# A minibinder for the RWD domain of human RWD domain-containing protein 2A

Target sequence: LEMEMLFSMFPNQGEVKLEDVNALTNIKRYLEGTREALPPKIEFVITLQIEEPKVKIDLQVTMPHSYPYVALQLFGRSSELDRHQQLLLNKGLTSYIGTFDPGELCVCAAIQWLQDNSASY

Starting binder sequence: HLTFAELFVRKVRQARSPELVVAITNTFNVVSLVEYQEARARAASSGGLEAVDRRTRREFRDFGRAAREARRRIARAAS

In silico complex, binder last:
Amino acid sequence: LEMEMLFSMFPNQGEVKLEDVNALTNIKRYLEGTREALPPKIEFVITLQIEEPKVKIDLQVTMPHSYPYVALQLFGRSSELDRHQQLLLNKGLTSYIGTFDPGELCVCAAIQWLQDNSASY
Amino acid sequence: HLTFAELFVRKVRQARSPELVVAITNTFNVVSLVEYQEARARAASSGGLEAVDRRTRREFRDFGRAAREARRRIARAAS
Repeated sequence: LEMEMLFSMFPNQGEVKLEDVNALTNIKRYLEGTREALPPKIEFVITLQIEEPKVKIDLQVTMPHSYPYVALQLFGRSSELDRHQQLLLNKGLTSYIGTFDPGELCVCAAIQWLQDNSASY
Repeated sequence: HLTFAELFVRKVRQARSPELVVAITNTFNVVSLVEYQEARARAASSGGLEAVDRRTRREFRDFGRAAREARRRIARAAS
């Protein structure tokens, strides 16, 4: 369910990128049996365009392989926000994510929160 | 020979713990989104967007079935 929403939101090349340049190679090695374990987490970046205020945010996601039973780490970064604005963004995001129970999917909700609460950062 | 999606299906069928099924599923989801974006970009210039979308939905359905079956197999083995 969450993935169907993400496909709809981010169909374009470059909107979701794996952060580790070796990630696909290591994943393929695991799938083919030449590597014993999956990497312990998946690190990727989602590029968001917020409309009000008009700002581009790179949402850095560290997804443990036990997500959603272990919480994500999320960090928003933007060259279009000053340091105070980025601090407020990340404080608000961290507080919002903290309201989710283990087992709840939260990536799409976090994105919606960023879009709905842009006045707070 | 085998696509990424087919490799993920094979691997999830071999999983022996529910934690590993979840880990493989999370990895499949992120990789498939990145691959989908690239496939759509190629299709935008040469045609075939509907085929890319249809293939992606099929791959998710097939993986989802394999993952659910693996979870049931593991649960039976634990009882």

All structures and binding effects described here are computed predictions, not laboratory measurements.

## The binder's second helix

What does valine in place of binder Leu33 do?

Predicted affinity is about the same as for the baseline, the best design so far, which here is the starting sequence. Leucine lies against target Met3, Leu6, Phe7 and Val16, while the shorter valine reaches only Phe7 and Val16. This hydrophobic patch seems to tolerate a smaller nonpolar group, but the baseline keeps leucine.

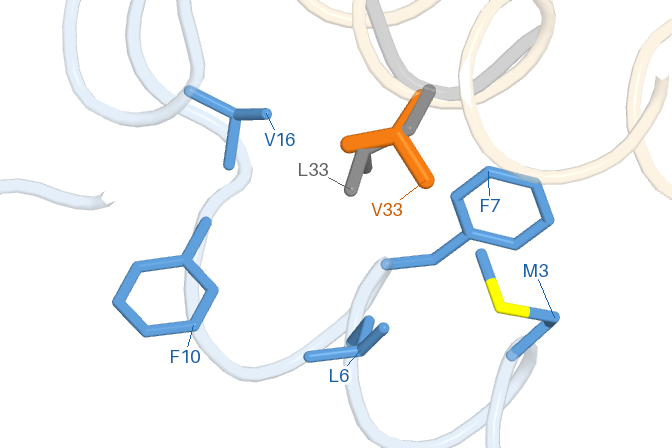
Valine (orange) in place of binder Leu33 (gray), with target Met3, Leu6, Phe7 and Val16 in blue. Only one of the repeated predictions is pictured each time, with dashes for its possible hydrogen bonds; the discussion ignores those that don't recur across predictions.

How does a mutant with serine in place of binder Asn26 fare?

It is a poorer predicted binder. Asparagine rests on target Met63 and hydrogen-bonds to the backbone of target His65 and Tyr67. Serine keeps only the Tyr67 bond, probably because its short side chain cannot span this loop as the amide does. Asn26 stays.

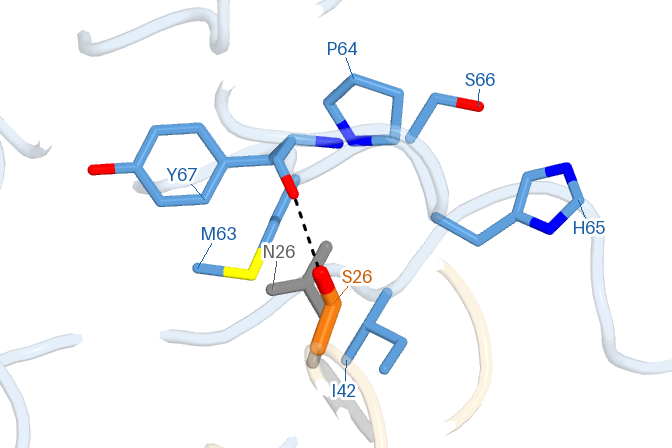
Serine in place of binder Asn26, beside target Met63, His65 and Tyr67.

What follows from serine in place of binder Ala23?

Predicted affinity is slightly lower, so alanine remains. Serine preserves the contact with target His65 and adds a hydrogen bond to it through its own backbone. However, binder Val22 loses touch with target Ser66, and binder Phe60 with target Met3, which may offset the added bond.

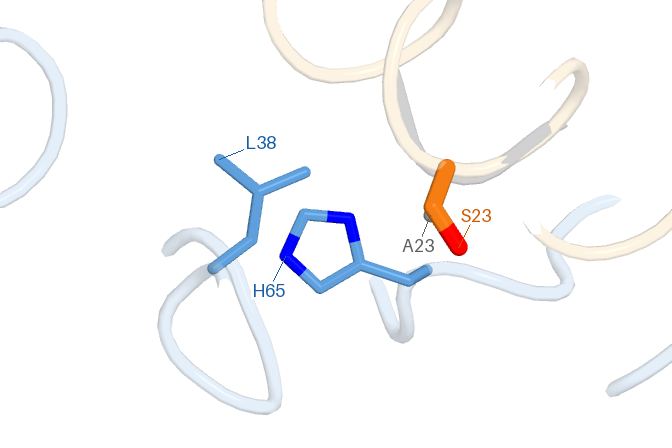
Serine in place of binder Ala23, near target Leu38 and His65.

## The target's first helix and adjoining loop

What happens with glycine in place of binder Ala41 together with arginine in place of binder Phe60?

This mutant is a better predicted binder and becomes the baseline. Arginine gives up phenylalanine's contact with target Met3, stays against target Phe7 and forms a salt bridge with the negatively charged target Glu4. Glycine only grazes target Gln13, where alanine makes firmer contact. This comparison alone cannot divide the credit between the substitutions.

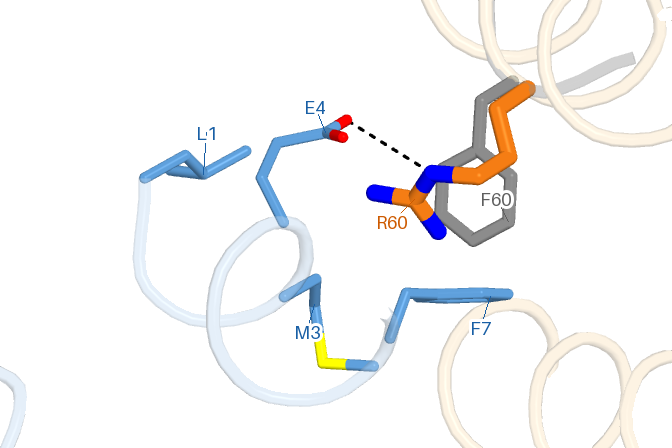
Arginine in place of binder Phe60, with target Met3, Glu4 and Phe7.

How does methionine in place of binder Arg60 compare?

Predicted affinity is essentially unchanged, and arginine stays. The salt bridge disappears, but methionine lies along target Met3, Glu4 and Phe7. Close packing by a flexible side chain apparently serves as well here as a charge pair.

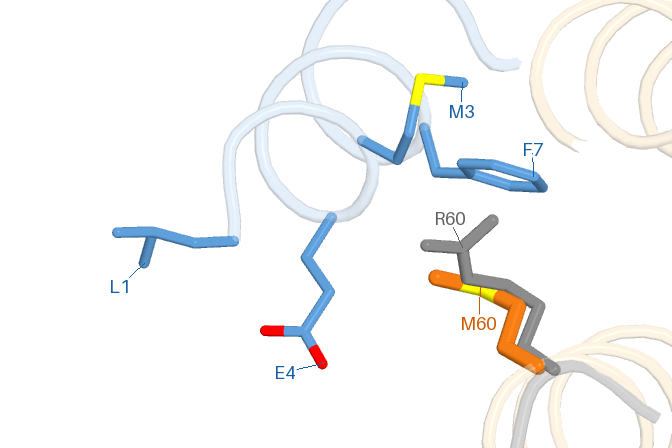
Methionine in place of binder Arg60, with target Met3, Glu4 and Phe7.

What about phenylalanine in place of binder Arg60?

The result is a slightly poorer predicted binder, which is set aside. The ring meets target Met3 and Phe7 but not Glu4, which both arginine and methionine reach. Because binder Gly41 is still present, this reversal isolates position 60 and suggests that arginine supplies a small benefit of its own.

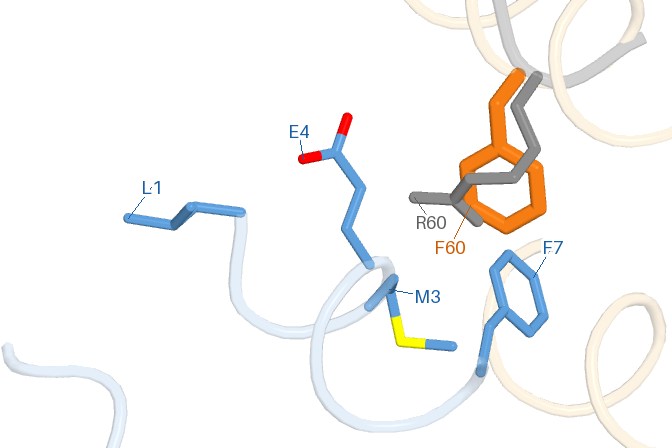
Phenylalanine in place of binder Arg60, with target Met3, Glu4 and Phe7.

What is the effect of tyrosine in place of binder Arg40?

Predicted affinity is lower, and Arg40 is retained. Arginine leans on target Pro11, whereas tyrosine contacts target Phe7. Farther away, binder Phe4 loses its hold on target Leu24, Lys28 and Leu31, so the rigid ring may alter how the whole binder sits.

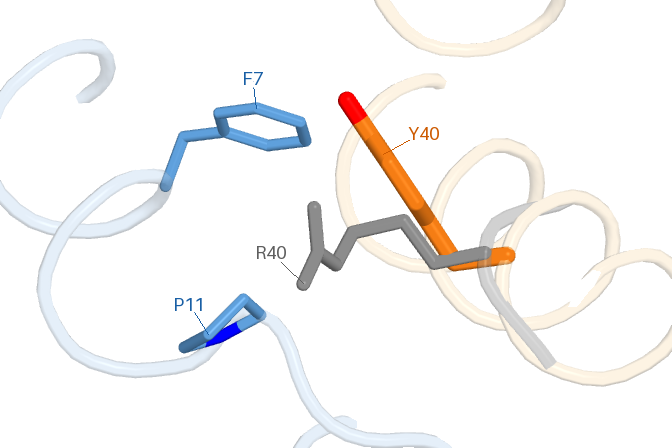
Tyrosine in place of binder Arg40, near target Phe7 and Pro11.

## Along the binder's second and third helices

What does leucine in place of binder Val22 change?

Predicted affinity is slightly higher, and the substitution joins the baseline. Leucine keeps valine's contact with target Ser66 and extends to target Tyr69. Its extra length plausibly lets it cover some of that aromatic surface.

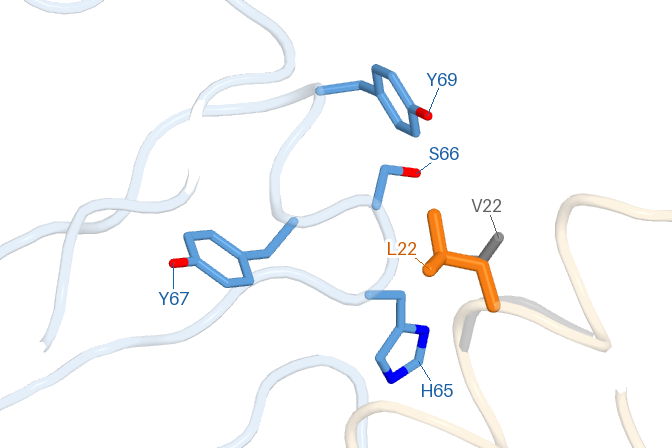
Leucine in place of binder Val22, beside target Ser66 and Tyr69.

How does the design respond to leucine in place of binder Glu35?

It becomes a better predicted binder, and Leu35 is carried forward. Both side chains only brush target Leu24, and binder Glu38 loses a hydrogen bond to target Gln13, so the contacts do not explain the gain. Removing a charge beside a nonpolar surface or stabilizing the binder's helix might contribute.

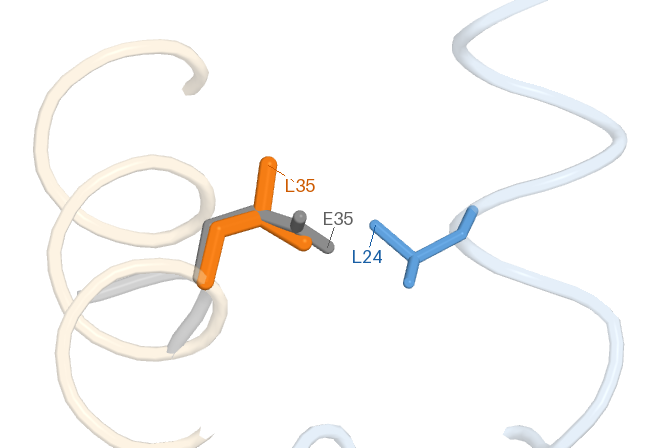
Leucine in place of binder Glu35, near target Leu24.

What comes of leucine in place of binder Arg71?

This mutant is a poorer predicted binder and is dropped. Neither residue makes lasting contact with the target from this third-helix position, and small shifts elsewhere offer no clear explanation. Arginine may matter to the binder's own fold.

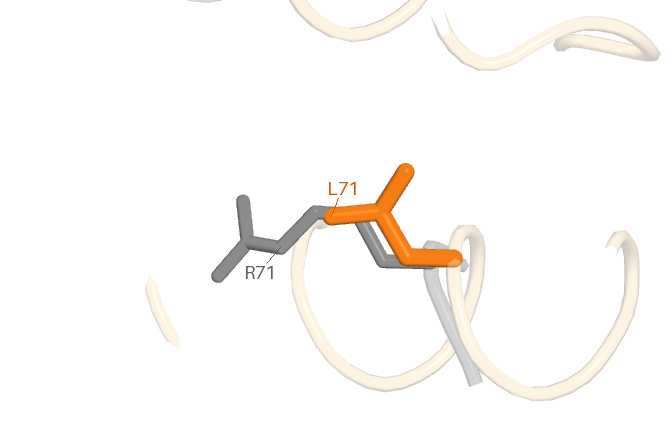
Leucine in place of binder Arg71, with no target residue close enough to show.

What happens with phenylalanine in place of binder Tyr36?

Predicted affinity holds about level. Either ring sits against target Phe7 and Pro11, suggesting that tyrosine's hydroxyl adds little here. The baseline keeps Tyr36.

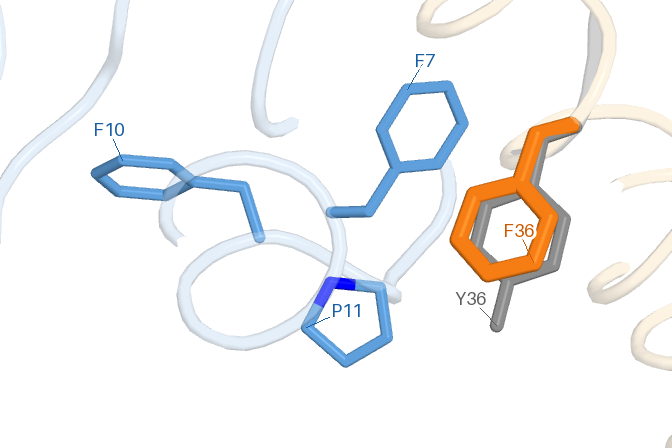
Phenylalanine in place of binder Tyr36, with target Phe7, Phe10 and Pro11.

How does isoleucine in place of binder Val34 fare?

It gives a comparable predicted binder, so valine stays. Valine touches target Val16, and the larger isoleucine also reaches target Lys17 and Leu18. Covering more of this strand brings no evident advantage.

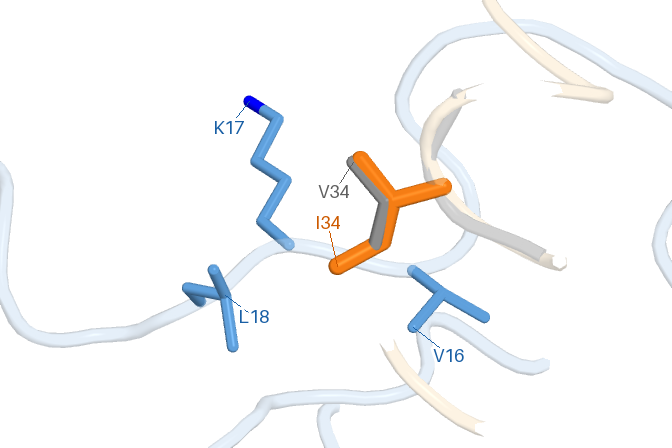
Isoleucine in place of binder Val34, alongside target Val16, Lys17 and Leu18.

## The target's helix end and loop, Tyr30 to Leu38

What does tyrosine in place of binder Leu20 do?

The mutant is a slightly better predicted binder and takes over as the baseline. Leucine scarcely reaches target Tyr30, whereas tyrosine lies across target Glu36, Ala37 and Leu38. Binder Lys11 gains hydrogen bonds to the backbone of target Gly33 and Arg35, and the backbone of binder Arg16 bonds to target Glu36. The broad ring may help settle this loop against the binder.

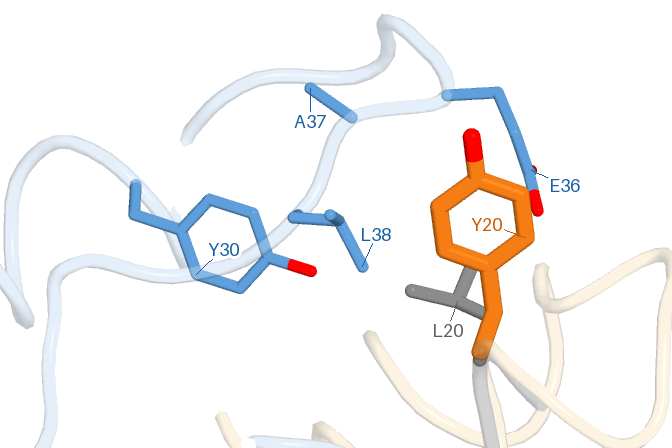
Tyrosine in place of binder Leu20, with target Tyr30, Glu36, Ala37 and Leu38.

And glutamate in place of binder Tyr20?

Predicted affinity is slightly lower, so tyrosine is kept. Glutamate leaves the loop and only skims target Tyr30, while binder Lys11 loses its hydrogen bonds to the target backbone. Leucine also fails to engage the loop, so the missing ring is a simpler explanation than charge alone.

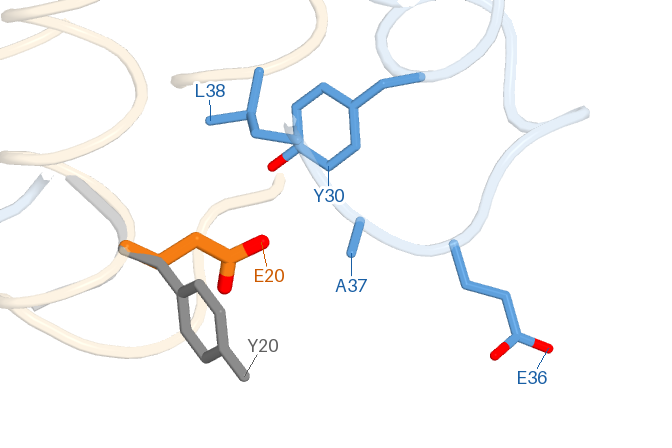
Glutamate in place of binder Tyr20, with target Tyr30, Glu36, Ala37 and Leu38.

What results from histidine in place of binder Arg10 plus serine in place of binder Lys11?

There is little change in predicted affinity, and neither substitution is adopted. Lysine's bonds to the target backbone and its packing against target Tyr30 and Leu31 are lost. Histidine, replacing an arginine that hardly meets the target, hydrogen-bonds to target Arg35, which serine also touches. Binder Tyr20 shifts to bond with target Tyr30 and Arg35, so the new network may compensate for the old.

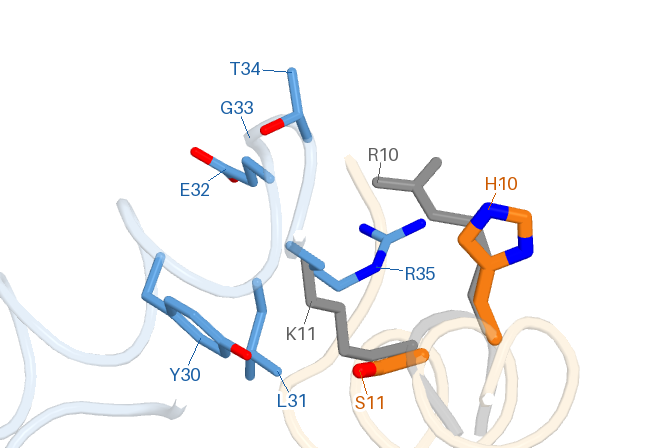
Histidine and serine in place of binder Arg10 and Lys11, respectively, beside target Tyr30 through Arg35.

## Across the main binding face

How does a mutant with leucine in place of both binder Asn26 and binder Thr56 compare?

It is a poorer predicted binder, and the baseline stands. Leu26 contacts target Met63, Tyr67 and Leu72 but cannot make asparagine's hydrogen bonds to the loop backbone. Position 56 touches target Phe7 either way. The lost bonds are a likely cause, consistent with the serine mutant at position 26, although neither leucine is tested alone.

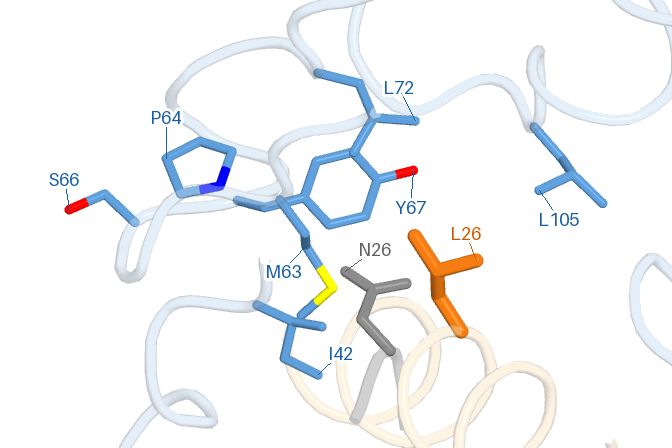
Leucine in place of binder Asn26, near target Met63, Tyr67 and Leu72.

What is the effect of aspartate in place of binder Leu7?

Predicted affinity is lower, so leucine remains. Leucine rests against target Lys28 and Leu31; aspartate still touches Leu31 and forms a salt bridge with Lys28. That charge pair probably fails to repay the loss of nonpolar surface. Packing also loosens elsewhere, with binder Thr27 parting from target Ile27 and binder Val31 from target Leu24.

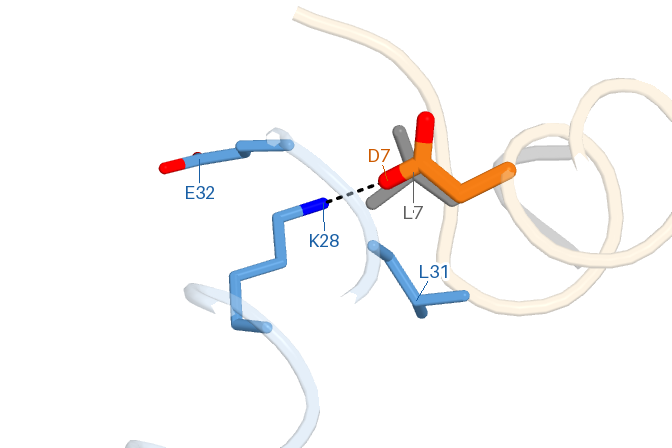
Aspartate in place of binder Leu7, beside target Lys28, Leu31 and Glu32.

What follows from arginine in place of binder Tyr36?

The mutant is a similar predicted binder and is not carried forward. Arginine lacks tyrosine's contact with target Pro11, but stays against target Phe7 and hydrogen-bonds to its backbone. An aromatic ring thus seems optional here, given another side chain that can cover Phe7.

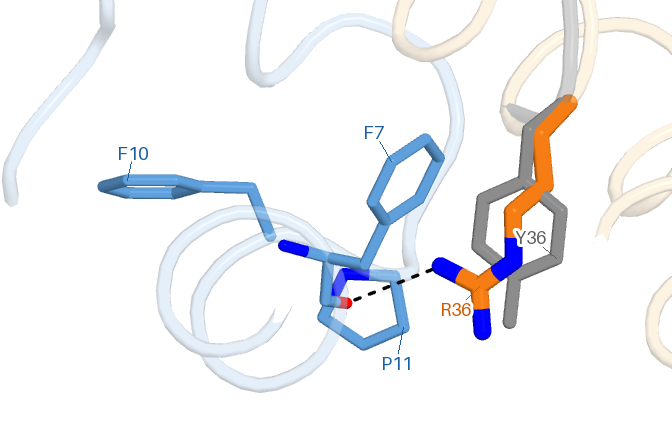
Arginine in place of binder Tyr36, with target Phe7, Phe10 and Pro11.

What does threonine in place of binder Val30 change?

Predicted affinity stays much the same, and valine is retained. Threonine keeps the contacts with target Ile42 and Phe44 but loses target Met63. Its branched shape resembles valine's, which may explain why a hydroxyl is tolerated in this nonpolar spot.

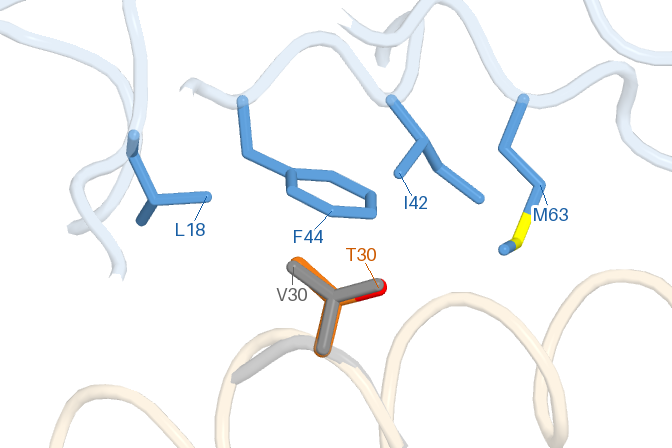
Threonine in place of binder Val30, near target Ile42, Phe44 and Met63.

## The whole interface

The best design overall carries tyrosine in place of Leu20, leucine in place of Val22 and of Glu35, glycine in place of Ala41, and arginine in place of Phe60. It is a far better predicted binder than the starting sequence, and its interface is modelled with confidence.

Its sequence: HLTFAELFVRKVRQARSPEYVLAITNTFNVVSLVLYQEARGRAASSGGLEAVDRRTRRERRDFGRAAREARRRIARAAS

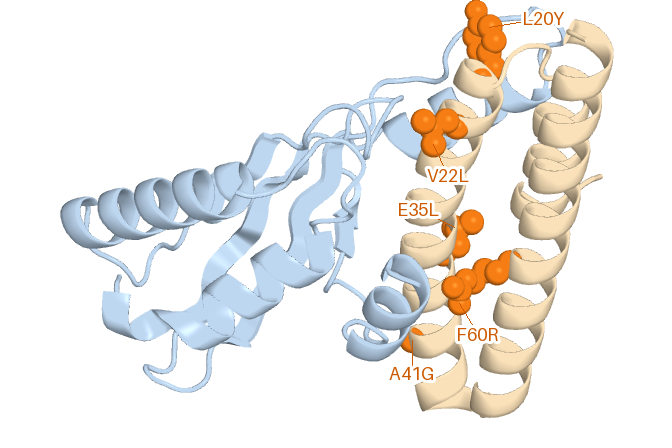
The final complex, with the target pale blue, the binder pale orange and side chains that differ from the start as orange spheres.

The predictions favor a largely nonpolar face supported by hydrogen bonds to the target's backbone. Binder Phe4, Leu7, Phe8 and Val31 cover the target helix from Leu24 to Leu31, while binder Val30, Leu33 and Val34 meet the surface containing target Phe7, Val16, Ile42 and Phe44. Binder Lys11, Asn26 and Gln37 supply the backbone bonds, with asparagine the preferred residue among those tried at position 26.

Around that center, the predictions favor a binder with tyrosine at 20, leucine at 22 and 35, and a long, flexible arginine or methionine at 60. Gly41 is present, though its separate value is uncertain. Conservative substitutions at 30, 33 and 34 make little difference, and position 36 accepts either an aromatic ring or arginine against target Phe7.

They disfavor aspartate at binder position 7, loss of the amide at 26, tyrosine at 40 and leucine at 71, and more mildly glutamate at 20, serine at 23 and phenylalanine at 60. An added salt bridge or hydrogen bond does not reliably raise predicted affinity for this target, particularly when existing packing is lost along the way.